# Tuning a minibinder against an ImmA/IrrE family metallo-endopeptidase

The target, an ImmA/IrrE family metallo-endopeptidase: MNVKTLVETYKTANPFTLADNLGIEYHYVDFPDKLKGRIVVDDEEPIILLNESIKETPMKYFVMGHELKHALDHSDLLGYYSLCYGGKGKLEREANDFAEELMYYFQKEIA

The starting minibinder, 82 residues long: QLRISVTRVKDANGNTVIIIIIGPEVDKDKNIITWRINIYDKKSPDREYLVSYYKKPLDDKSDVDVEVPLPNGGTATVTLKN

Folding the sequences together gives this model.
């Protein structure tokens, strides 16, 4: 699902509000500093995990948008998330592009 | 490298508690492995949670069962996979 459709449907680009509207579970966790976010699958449902260290920073919005794309479109393909190259570079670029576009709408929303 | 697992248990009040286990995380300099155990109530509006750390020697390859406290009382046993 593309960014424009989500924003028009739910009347917001806030990725936390979008996750709530979509019924996507998310939690803050104690991760090593290198990991800002990760998606996991539990009982066939995606769960977004965010590093507690970004909770009080504006970075959380970009990271949440990135993980939201994985939860929507990549959960069947990602099973396990790695920093190393493999077949997953394309999916990471897609998640970054999605988050970047979402933040464009979100910044306009909060201006 | 890090494994992430999720498990759900009920506390003494019947509330769902979510346990997210991260590890093993290897520290070769200290010869230890560590798991981070994040525990929170699924219905918590503030997303508050408890964190426990379990460490053991790097050369001990066994899995271990640990008992962790739940937010509203009681405990749960979780298995830390090595």
């Amino acid at each position: 699902m593309n960014v424009k459709t989500l924003v028009e449907t739910y009347k917001t680009a806030n990725p936390f509000t979008l996750a709530d509207n979509l019924g996507i579970e998310y939690h803050y966790v104690d991760f090593p500093d290198k990991l800002k976010g990760r998606i996991v699958v539990d009982d066939e449902e995606p769960i977004i995990l965010l590093n507690e260290s970004i909770k009080e920073t504006p970075m959380k919005y970009f990271v949440m948008g990135h993980e939201l794309k994985h939860a929507l479109d990549h959960s069947d393909l990602l099973g396990y998330y790695s920093l190393c190259y493999g077949g997953k570079g394309k999916l990471e670029r897609e998640a970054n592009d999605f988050a970047e576009e979402l933040m464009y709408y979100f910044q306009k929303e909060i201006a | 490298q890090l494994r992430i697992s999720v498990t759900r248990v009920k506390d003494a009040n019947g509330n769902t508690v979510i346990i997210i286990i991260i590890g093993p995380e290897v520290d070769k300099d200290k010869n230890i492995i560590t798991w981070r155990i994040n525990i929170y109530d699924k219905k918590s509006p503030d997303r508050e949670y408890l964190v426990s750390y379990y460490k053991k020697p790097l050369d001990d390859k066994s899995d271990v069962d640990v008992e962790v406290p739940l937010p509203n009382g009681g405990t749960a046993t979780v298995t830390l996979k090595n």

The site lay mostly on the target's strands and an adjoining loop. It offered hydrophobic side chains (Val29, Phe31, Pro32, Val40, Leu49), the ring of His27, and acidic residues (Glu25, Asp30, Asp42), with Glu52 and Lys55 in a helical region. The binder met it mainly with strands of its own.

All structures and binding effects described here came from computation, not measurement. Each design was made from the running best, initially the starting binder, and compared with it.

## 1. p.Arg3Met, p.Ile4Gly and p.Arg47Lys

On the binder's first strand, Ile4 rested against target Phe31, Arg38 and Val40. In the binder's loops, Arg3 had no stable partner, and Arg47 hydrogen-bonded to the backbone of target Tyr26. Introduced together, the three mutations produced a loss in predicted binding and were dropped.

The variant could not be placed reliably on the target. Glycine removes a hydrophobic side chain and suits strands poorly, making it a likely cause, though its effect was not isolated.

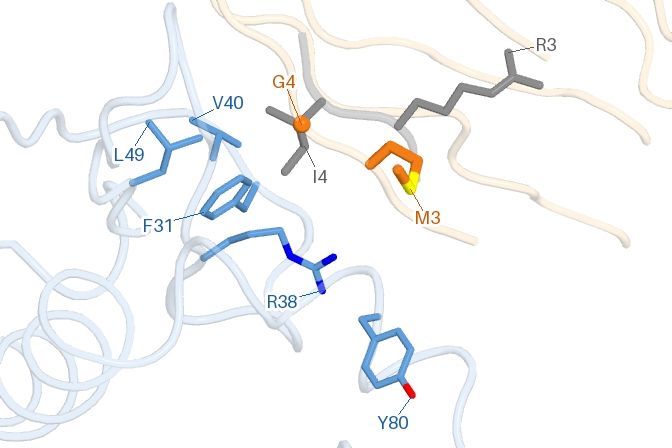
Binder p.Ile4Gly and p.Arg3Met, with old side chains in gray, new ones in orange, and target Phe31, Arg38, Val40, Leu49 and Tyr80 in blue. Each close-up shows one of several predicted models, with close polar atoms joined by dashes; the text goes by what most predictions agree on, which may be fewer bonds.

## 2. p.Arg8Phe

Binder Arg8, also on the first strand, formed salt bridges with target Glu25 and Asp42. The phenylalanine variant was predicted to bind worse, so arginine stayed.

The ring lay against target Asp42 but could not pair with either charge, which probably explained the loss. Binder Val6 and Tyr40 also parted from target Asp42 and His27, respectively.

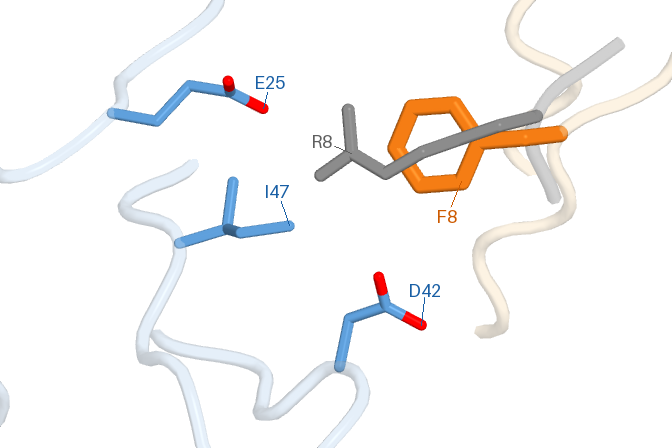
Binder p.Arg8Phe with target Glu25, Asp42 and Ile47.

## 3. p.Glu48Leu

Glu48, in a binder loop, had no lasting contact with the target. With leucine in its place, the model showed tighter binding, and this design became the running best.

Leu48 only grazed target Tyr28 and Glu52. Elsewhere, binder Ile4, Ile18 and Tyr40 gained contacts with target Leu49, His27 and Tyr28, respectively, while binder Tyr49 stopped packing against target Glu52. Replacing an acid near Glu52 with a nonpolar residue may have let the wider interface settle.

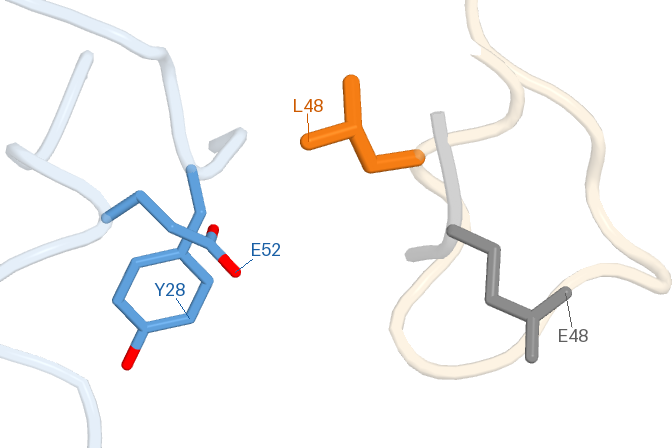
Binder p.Glu48Leu with target Tyr28 and Glu52.

## 4. p.Glu25Pro

The binder's own Glu25, on its third strand, just brushed target Pro32. Relative to the running best, predicted binding deteriorated sharply with proline, which was discarded.

Pro25 made the same faint contact, and binder Leu2 gained one with target Phe31, so the contacts did not explain the drop. Proline lacks the backbone NH used in strand pairing and may have disturbed the local fold.

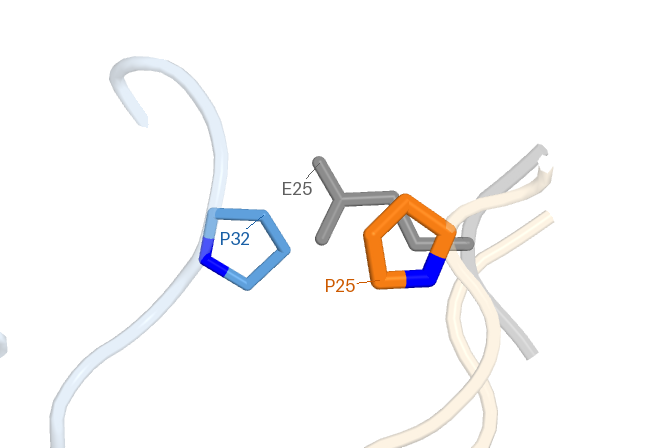
Binder p.Glu25Pro with target Pro32.

## 5. p.Ile18Glu and p.Arg47Thr

Ile18, on the binder's second strand, leaned on target His27, while binder Arg47 no longer had a regular partner. The double mutation led to a large loss of predicted affinity and was not kept.

No dependable bound arrangement emerged. Glu18 would have put a negative charge near target Glu25 in place of a nonpolar contact, a plausible penalty, although Thr47 may have contributed.

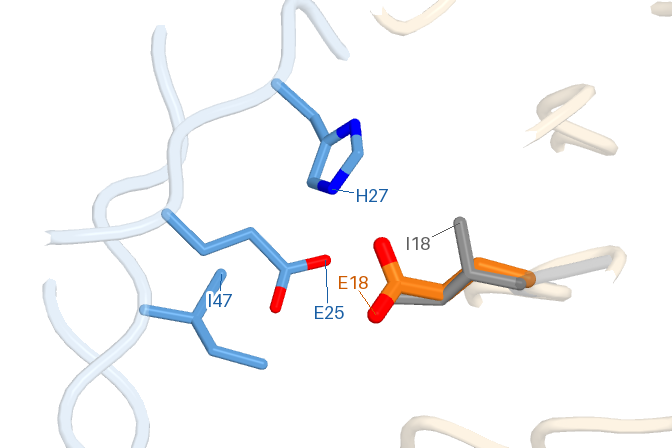
Binder p.Ile18Glu, with the variant overlaid on the earlier design's pose, beside target Glu25, His27 and Ile47.

## 6. p.Arg8Tyr, p.Asn38Asp and p.Tyr40Lys

Binder Arg8 paired with target Glu25 and Asp42. On the binder's fourth strand, Asn38 touched target Val29 and hydrogen-bonded to the Asp30 backbone, while Tyr40 lay against target His27 and Tyr28 and bonded to the latter's backbone. The model returned severely impaired binding, and the running best stood.

Tyr8 met target Ile47 without salt bridges, Asp38 hardly reached target Val29, and Lys40 kept only the backbone bond. Despite some gains elsewhere, binder Ile20 left target His27 and Leu49. Lost charge pairing and a new acid near target Asp30 were both suspects.

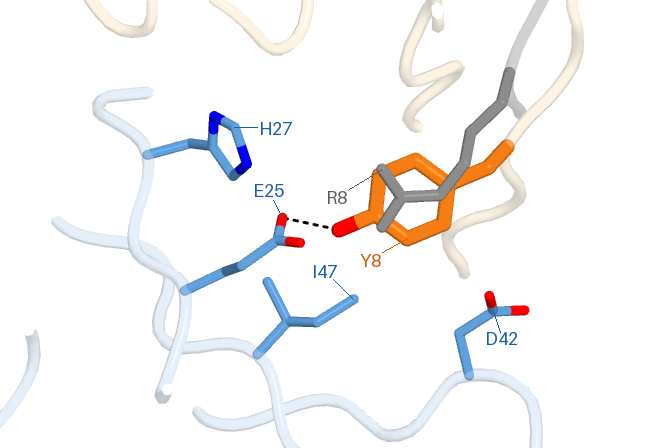
Binder p.Arg8Tyr with target Glu25, His27, Asp42 and Ile47.

## 7. p.Arg47Met

Binder Arg47 had no persistent contact from its loop. Introduced into the running best, methionine produced no net change in predicted binding, and arginine was retained.

Met47 found no partner either, and binder Ile22 lost contact with target Val29. The positive charge at this position apparently contributed little.

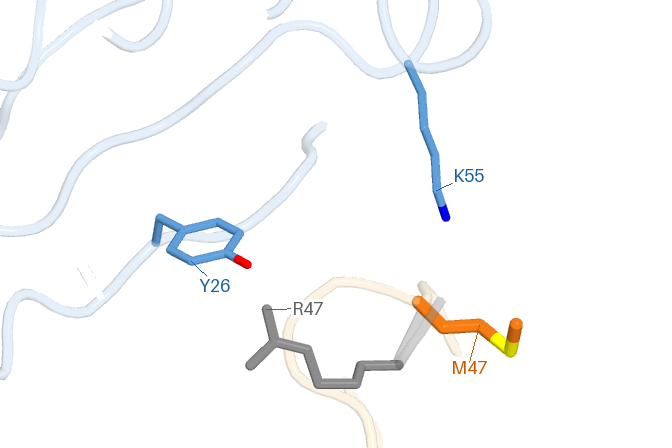
Binder p.Arg47Met with target Tyr26 and Lys55.

## 8. p.Glu25Tyr

Binder Glu25 sat at the edge of the interface, lightly touching target Pro32. The tyrosine variant was predicted to bind far worse and was set aside.

Tyr25 pressed against target Pro32, but binder Leu2 and Arg36 both lost that residue, and Arg36 lost its hydrogen bond to the target Phe31 backbone. The bulky ring seemed to gain its contact by displacing more useful neighbors.

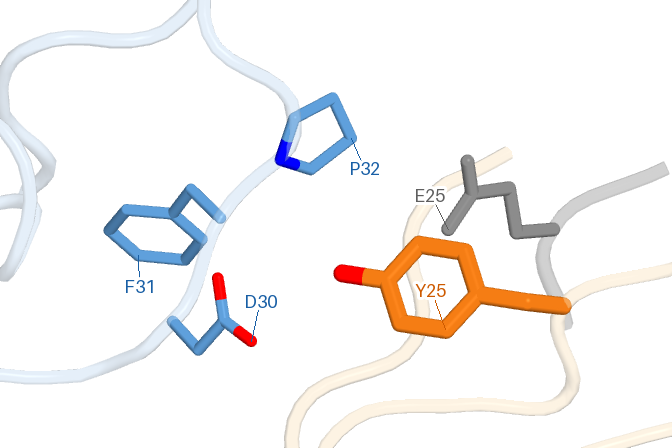
Binder p.Glu25Tyr with target Asp30, Phe31 and Pro32.

## 9. p.Leu48Gln

Binder Leu48 skimmed target Tyr28 and Glu52 from its loop. When glutamine was introduced, modelled binding became looser, so leucine remained.

Gln48 made no stable contact, and two interactions that had arrived with leucine vanished: binder Ile4 with target Leu49, and binder Ile18 with target His27. Since both glutamate and neutral glutamine fell short, leucine's hydrophobicity probably mattered beyond the removal of a charge.

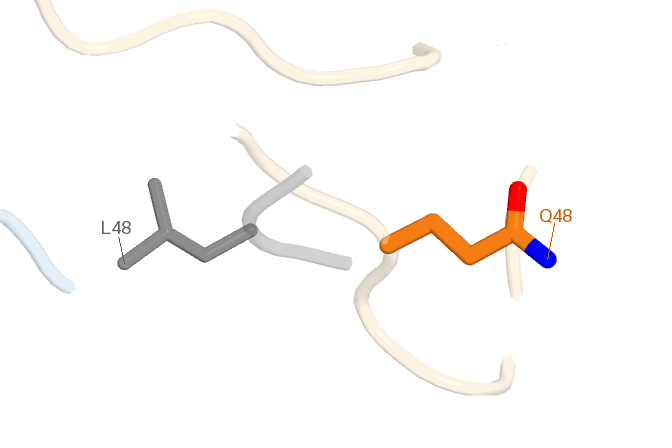
Binder p.Leu48Gln, with the old binder overlaid on the new pose and no target residue near enough to draw.

## 10. p.Lys42Met and p.Pro69Thr

Neither Lys42, in a binder loop, nor Pro69, on the binder's sixth strand, engaged the target consistently. Relative to the running best, predicted binding improved, and both mutations were carried forward.

Met42 settled against target His27 as binder Ile18 withdrew from it, while Thr69 had no target partner. Methionine's flexible, nonpolar chain suits the face of a ring, but threonine might also have helped by favoring a strand. Their contributions could not be separated.

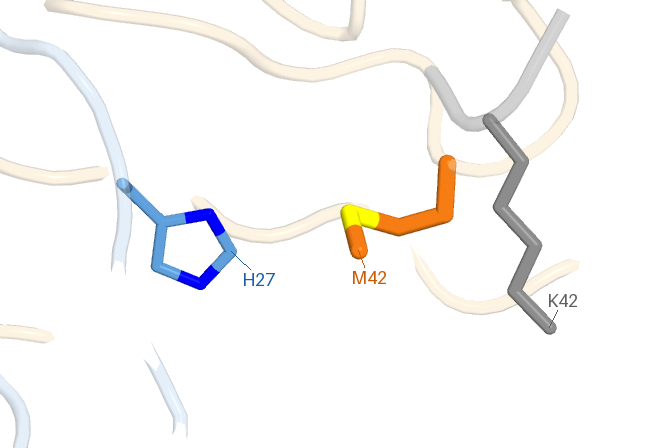
Binder p.Lys42Met with target His27.

## 11. p.Tyr40Ile

Binder Tyr40 contacted target His27 and Tyr28 and hydrogen-bonded to the Tyr28 backbone. The isoleucine variant gave a gain in predicted affinity and became the running best.

Ile40 kept only the contact with target His27, which binder Ile18 regained and binder Ile20 lost. The contacts alone did not account for the gain. A compact, beta-branched side chain may have suited this strand better.

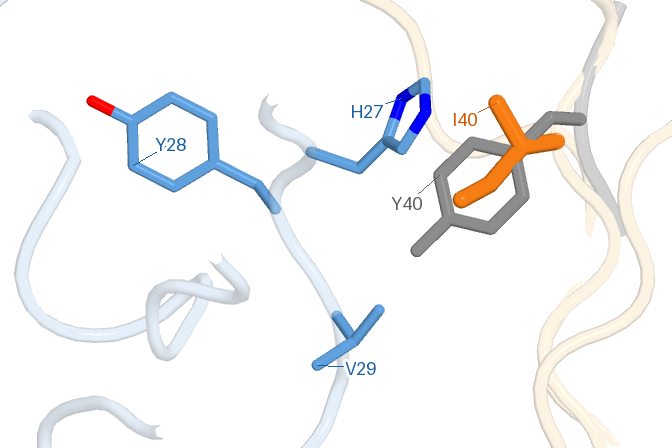
Binder p.Tyr40Ile with target His27, Tyr28 and Val29.

## 12. p.Arg36Tyr and p.Met42His

Arg36, on the binder's fourth strand, lay along target Asp30 and Pro32, forming a salt bridge to Asp30 and a hydrogen bond to the Phe31 backbone. Binder Met42 touched target His27. The model reported impaired binding, and neither mutation was kept.

Tyr36 covered target Asp30, Phe31 and Pro32 but made neither polar interaction, and His42 found no steady partner. Binder Leu2 and Val6 gained contacts, while Ile4 lost target Phe31. The new packing apparently did not repay the combined losses.

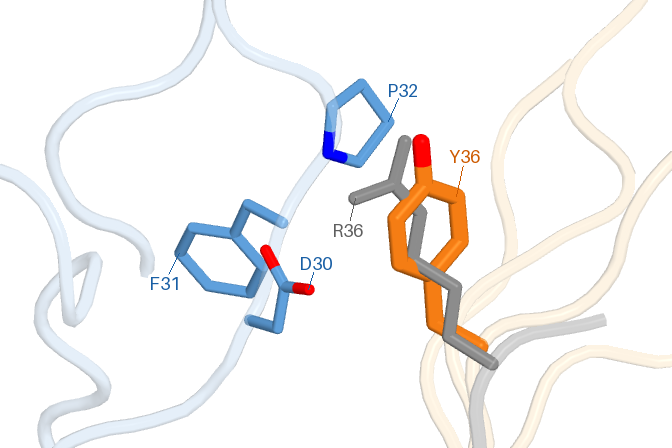
Binder p.Arg36Tyr with target Asp30, Phe31 and Pro32.

## 13. p.Asn38Ser

Binder Asn38 rested on target Val29 and hydrogen-bonded to the Asp30 backbone. Introduced into the running best, serine produced a loss in computed binding and was rejected.

Ser38 preserved both interactions. However, binder Ile4 lost target Leu49, while binder Arg36 gained packing with target Phe31. Holding the same bond with a shorter side chain may have required a less favorable fit elsewhere.

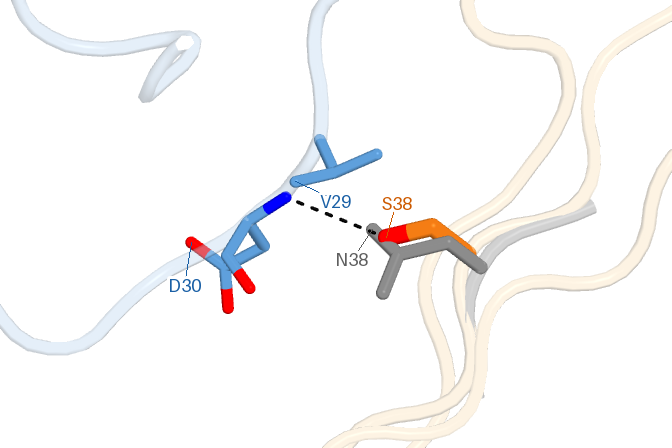
Binder p.Asn38Ser with target Val29 and Asp30.

## 14. p.Ile18Val, p.Trp35Tyr and p.Arg47Glu

Binder Ile18 touched target His27, whereas binder Trp35, on the fourth strand, and Arg47 had no lasting target contacts. This variant was predicted to bind better, and all three mutations entered the running best.

Glu47 formed a salt bridge with target Lys55, Val18 brushed target Glu25 and His27, and Tyr35 remained unengaged. Target His27 also gained packing from binder Ile20 and a hydrogen bond from the binder's Pro45 backbone, while binder Glu25 slipped off target Pro32. The new charge pair was an attractive explanation, since methionine at position 47 had brought no benefit, but Glu47 was never tested alone.

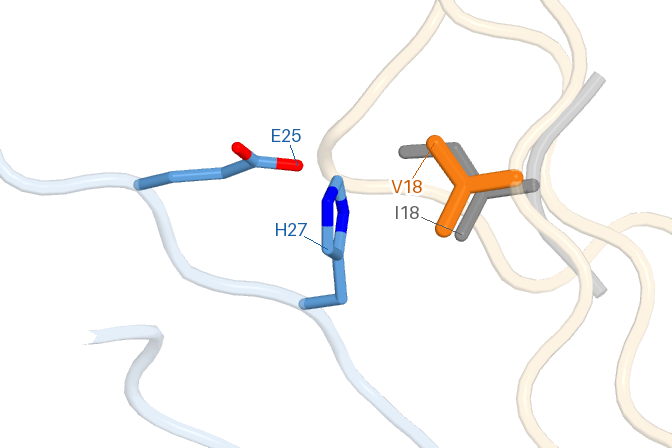
Binder p.Ile18Val with target Glu25 and His27.

## 15. p.Ile4Leu

Binder Ile4 nestled among target Phe31, Arg38, Val40 and Leu49. With leucine introduced, the model showed much looser binding, so isoleucine stayed.

Leu4 retained only target Arg38 and Val40. The binder shifted, and its Leu2 backbone lost a hydrogen bond to target Arg38. Leucine and isoleucine differ only in branching, so this patch appeared to need a particular shape as well as hydrophobic bulk.

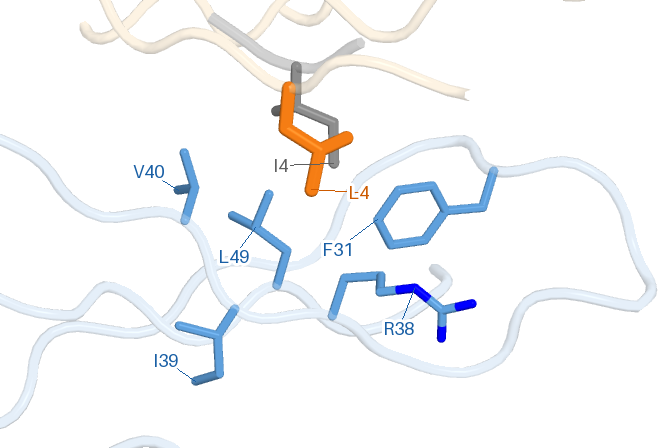
Binder p.Ile4Leu with target Phe31, Arg38, Ile39, Val40 and Leu49.

## 16. p.Gln1Glu, p.Asn38Lys and p.Pro45Arg

Binder Gln1 grazed target Arg38, binder Asn38 held target Val29 and the Asp30 backbone, and the backbone of binder loop residue Pro45 bonded to target His27. Against the running best, predicted binding deteriorated greatly, and the design was dropped.

Glu1 had no stable contact, and Arg45 scarcely reached target Tyr26. Lys38 kept target Val29, bonded to the Tyr28 backbone and paired with Glu52. Binder Asp46 traded its backbone bond to target Lys55 for a salt bridge. The original hydrogen bonds from binder positions 2, 38 and 45 disappeared, which may have outweighed the new interactions.

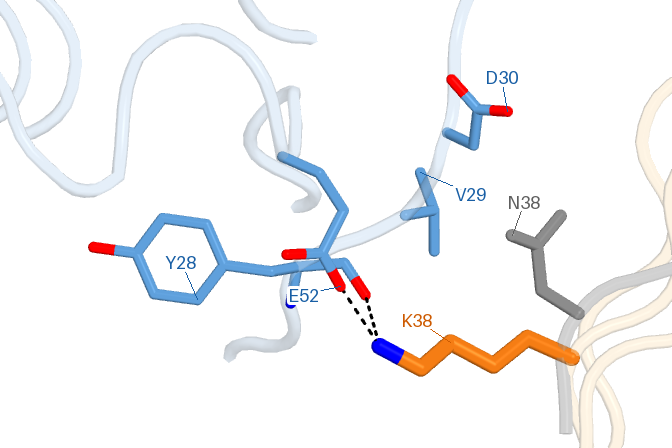
Binder p.Asn38Lys with target Tyr28, Val29, Asp30 and Glu52.

## 17. p.Val6Ile and p.Asn38Ser

Val6, on the binder's first strand, sat against target Asp42 and Ile47, while binder Asn38 engaged target Val29 and Asp30. The pair led to a steep fall in predicted affinity and was not adopted.

The binder moved: Ile6 now met target Val29, Ser38 had no regular partner, and binder Leu2 and Ile20 lost contacts. Serine had already been unfavorable alone in an earlier background, and extra bulk at position 6 may have compounded the problem.

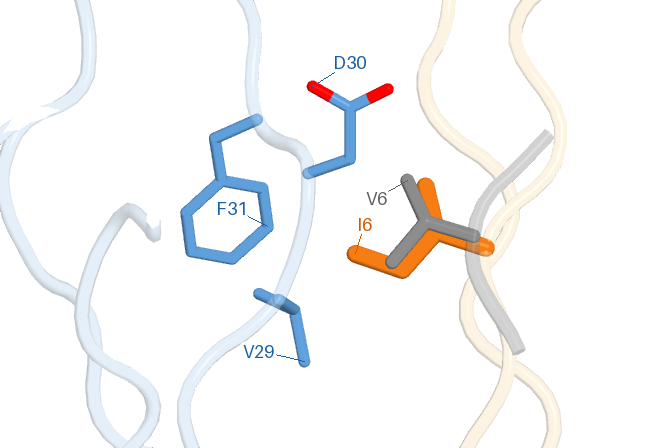
Binder p.Val6Ile, with the old binder overlaid on the new pose, beside target Val29, Asp30 and Phe31.

## 18. p.Leu2Ser and p.Ile20Thr

Binder loop residue Leu2 touched target Pro32 and bonded through its backbone to target Arg38. Ile20, on the binder's second strand, spanned target His27, Val29 and Leu49. The model returned strongly impaired binding, leaving the running best unchanged.

The binder took up a different pose, with Ser2 disengaged and Thr20 only skimming target Phe31 and Leu49. Making two hydrophobic residues smaller and polar probably removed packing that had held it in position.

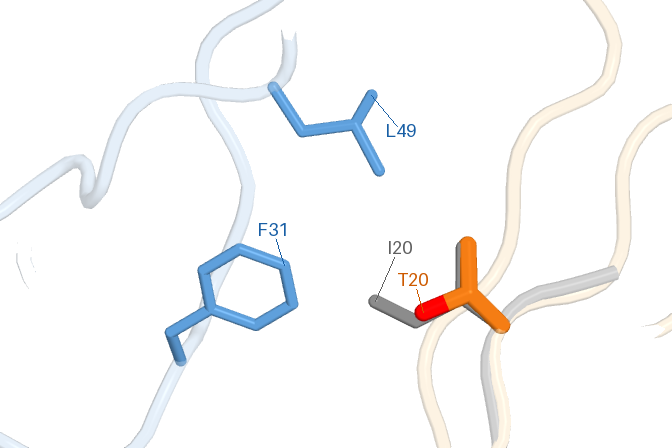
Binder p.Ile20Thr, with the old binder overlaid on the new pose, beside target Phe31 and Leu49.

## The overall best

Design 14 was the best overall, with a confidently modelled interface and far better predicted binding than the starting binder. It carried p.Ile18Val, p.Trp35Tyr, p.Tyr40Ile, p.Lys42Met, p.Arg47Glu, p.Glu48Leu and p.Pro69Thr.

Its sequence: QLRISVTRVKDANGNTVVIIIIGPEVDKDKNIITYRINIIDMKSPDELYLVSYYKKPLDDKSDVDVEVTLPNGGTATVTLKN

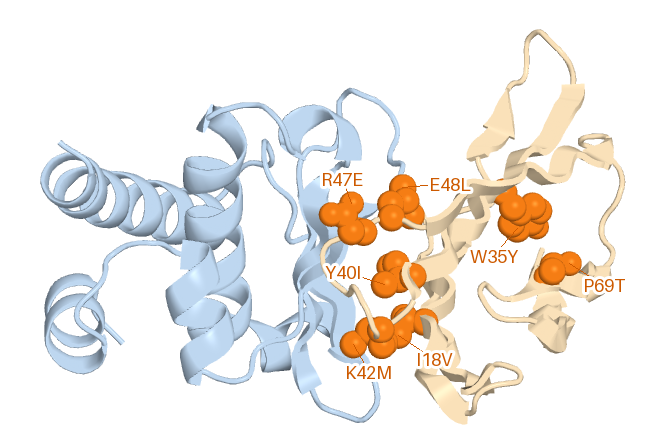
The whole final complex, with the target in pale blue, the binder in pale orange, and side chains that differ from the start as orange spheres.

## What this target wants from a binder

The predictions favored a closely fitted hydrophobic center, with binder Leu2, Ile4, Ile20 and Ile22 covering target Val29, Phe31, Pro32, Val40 and Leu49, and binder Val6 alongside. Around it they favored specific polar partners: binder Arg8 for target Glu25 and Asp42, binder Arg36 for target Asp30, and binder Asn38 for that residue's backbone.

The improvements left those residues intact. They placed nonpolar binder Ile40 and Met42 against target His27, binder Leu48 by target Val29 and Glu52, and acidic binder Glu47 opposite target Lys55. Only Ile40 and Leu48 earned their predicted gains as single mutations.

The predictions disfavored reshaping binder Ile4, putting proline or tyrosine at binder position 25, and replacing Asn38. They also went against designs that removed Arg8 or Arg36, or made binder positions 2, 18, 20 or 48 polar. New contacts were a poor guide to predicted affinity when they came at the expense of the central packing and the polar bonds around it.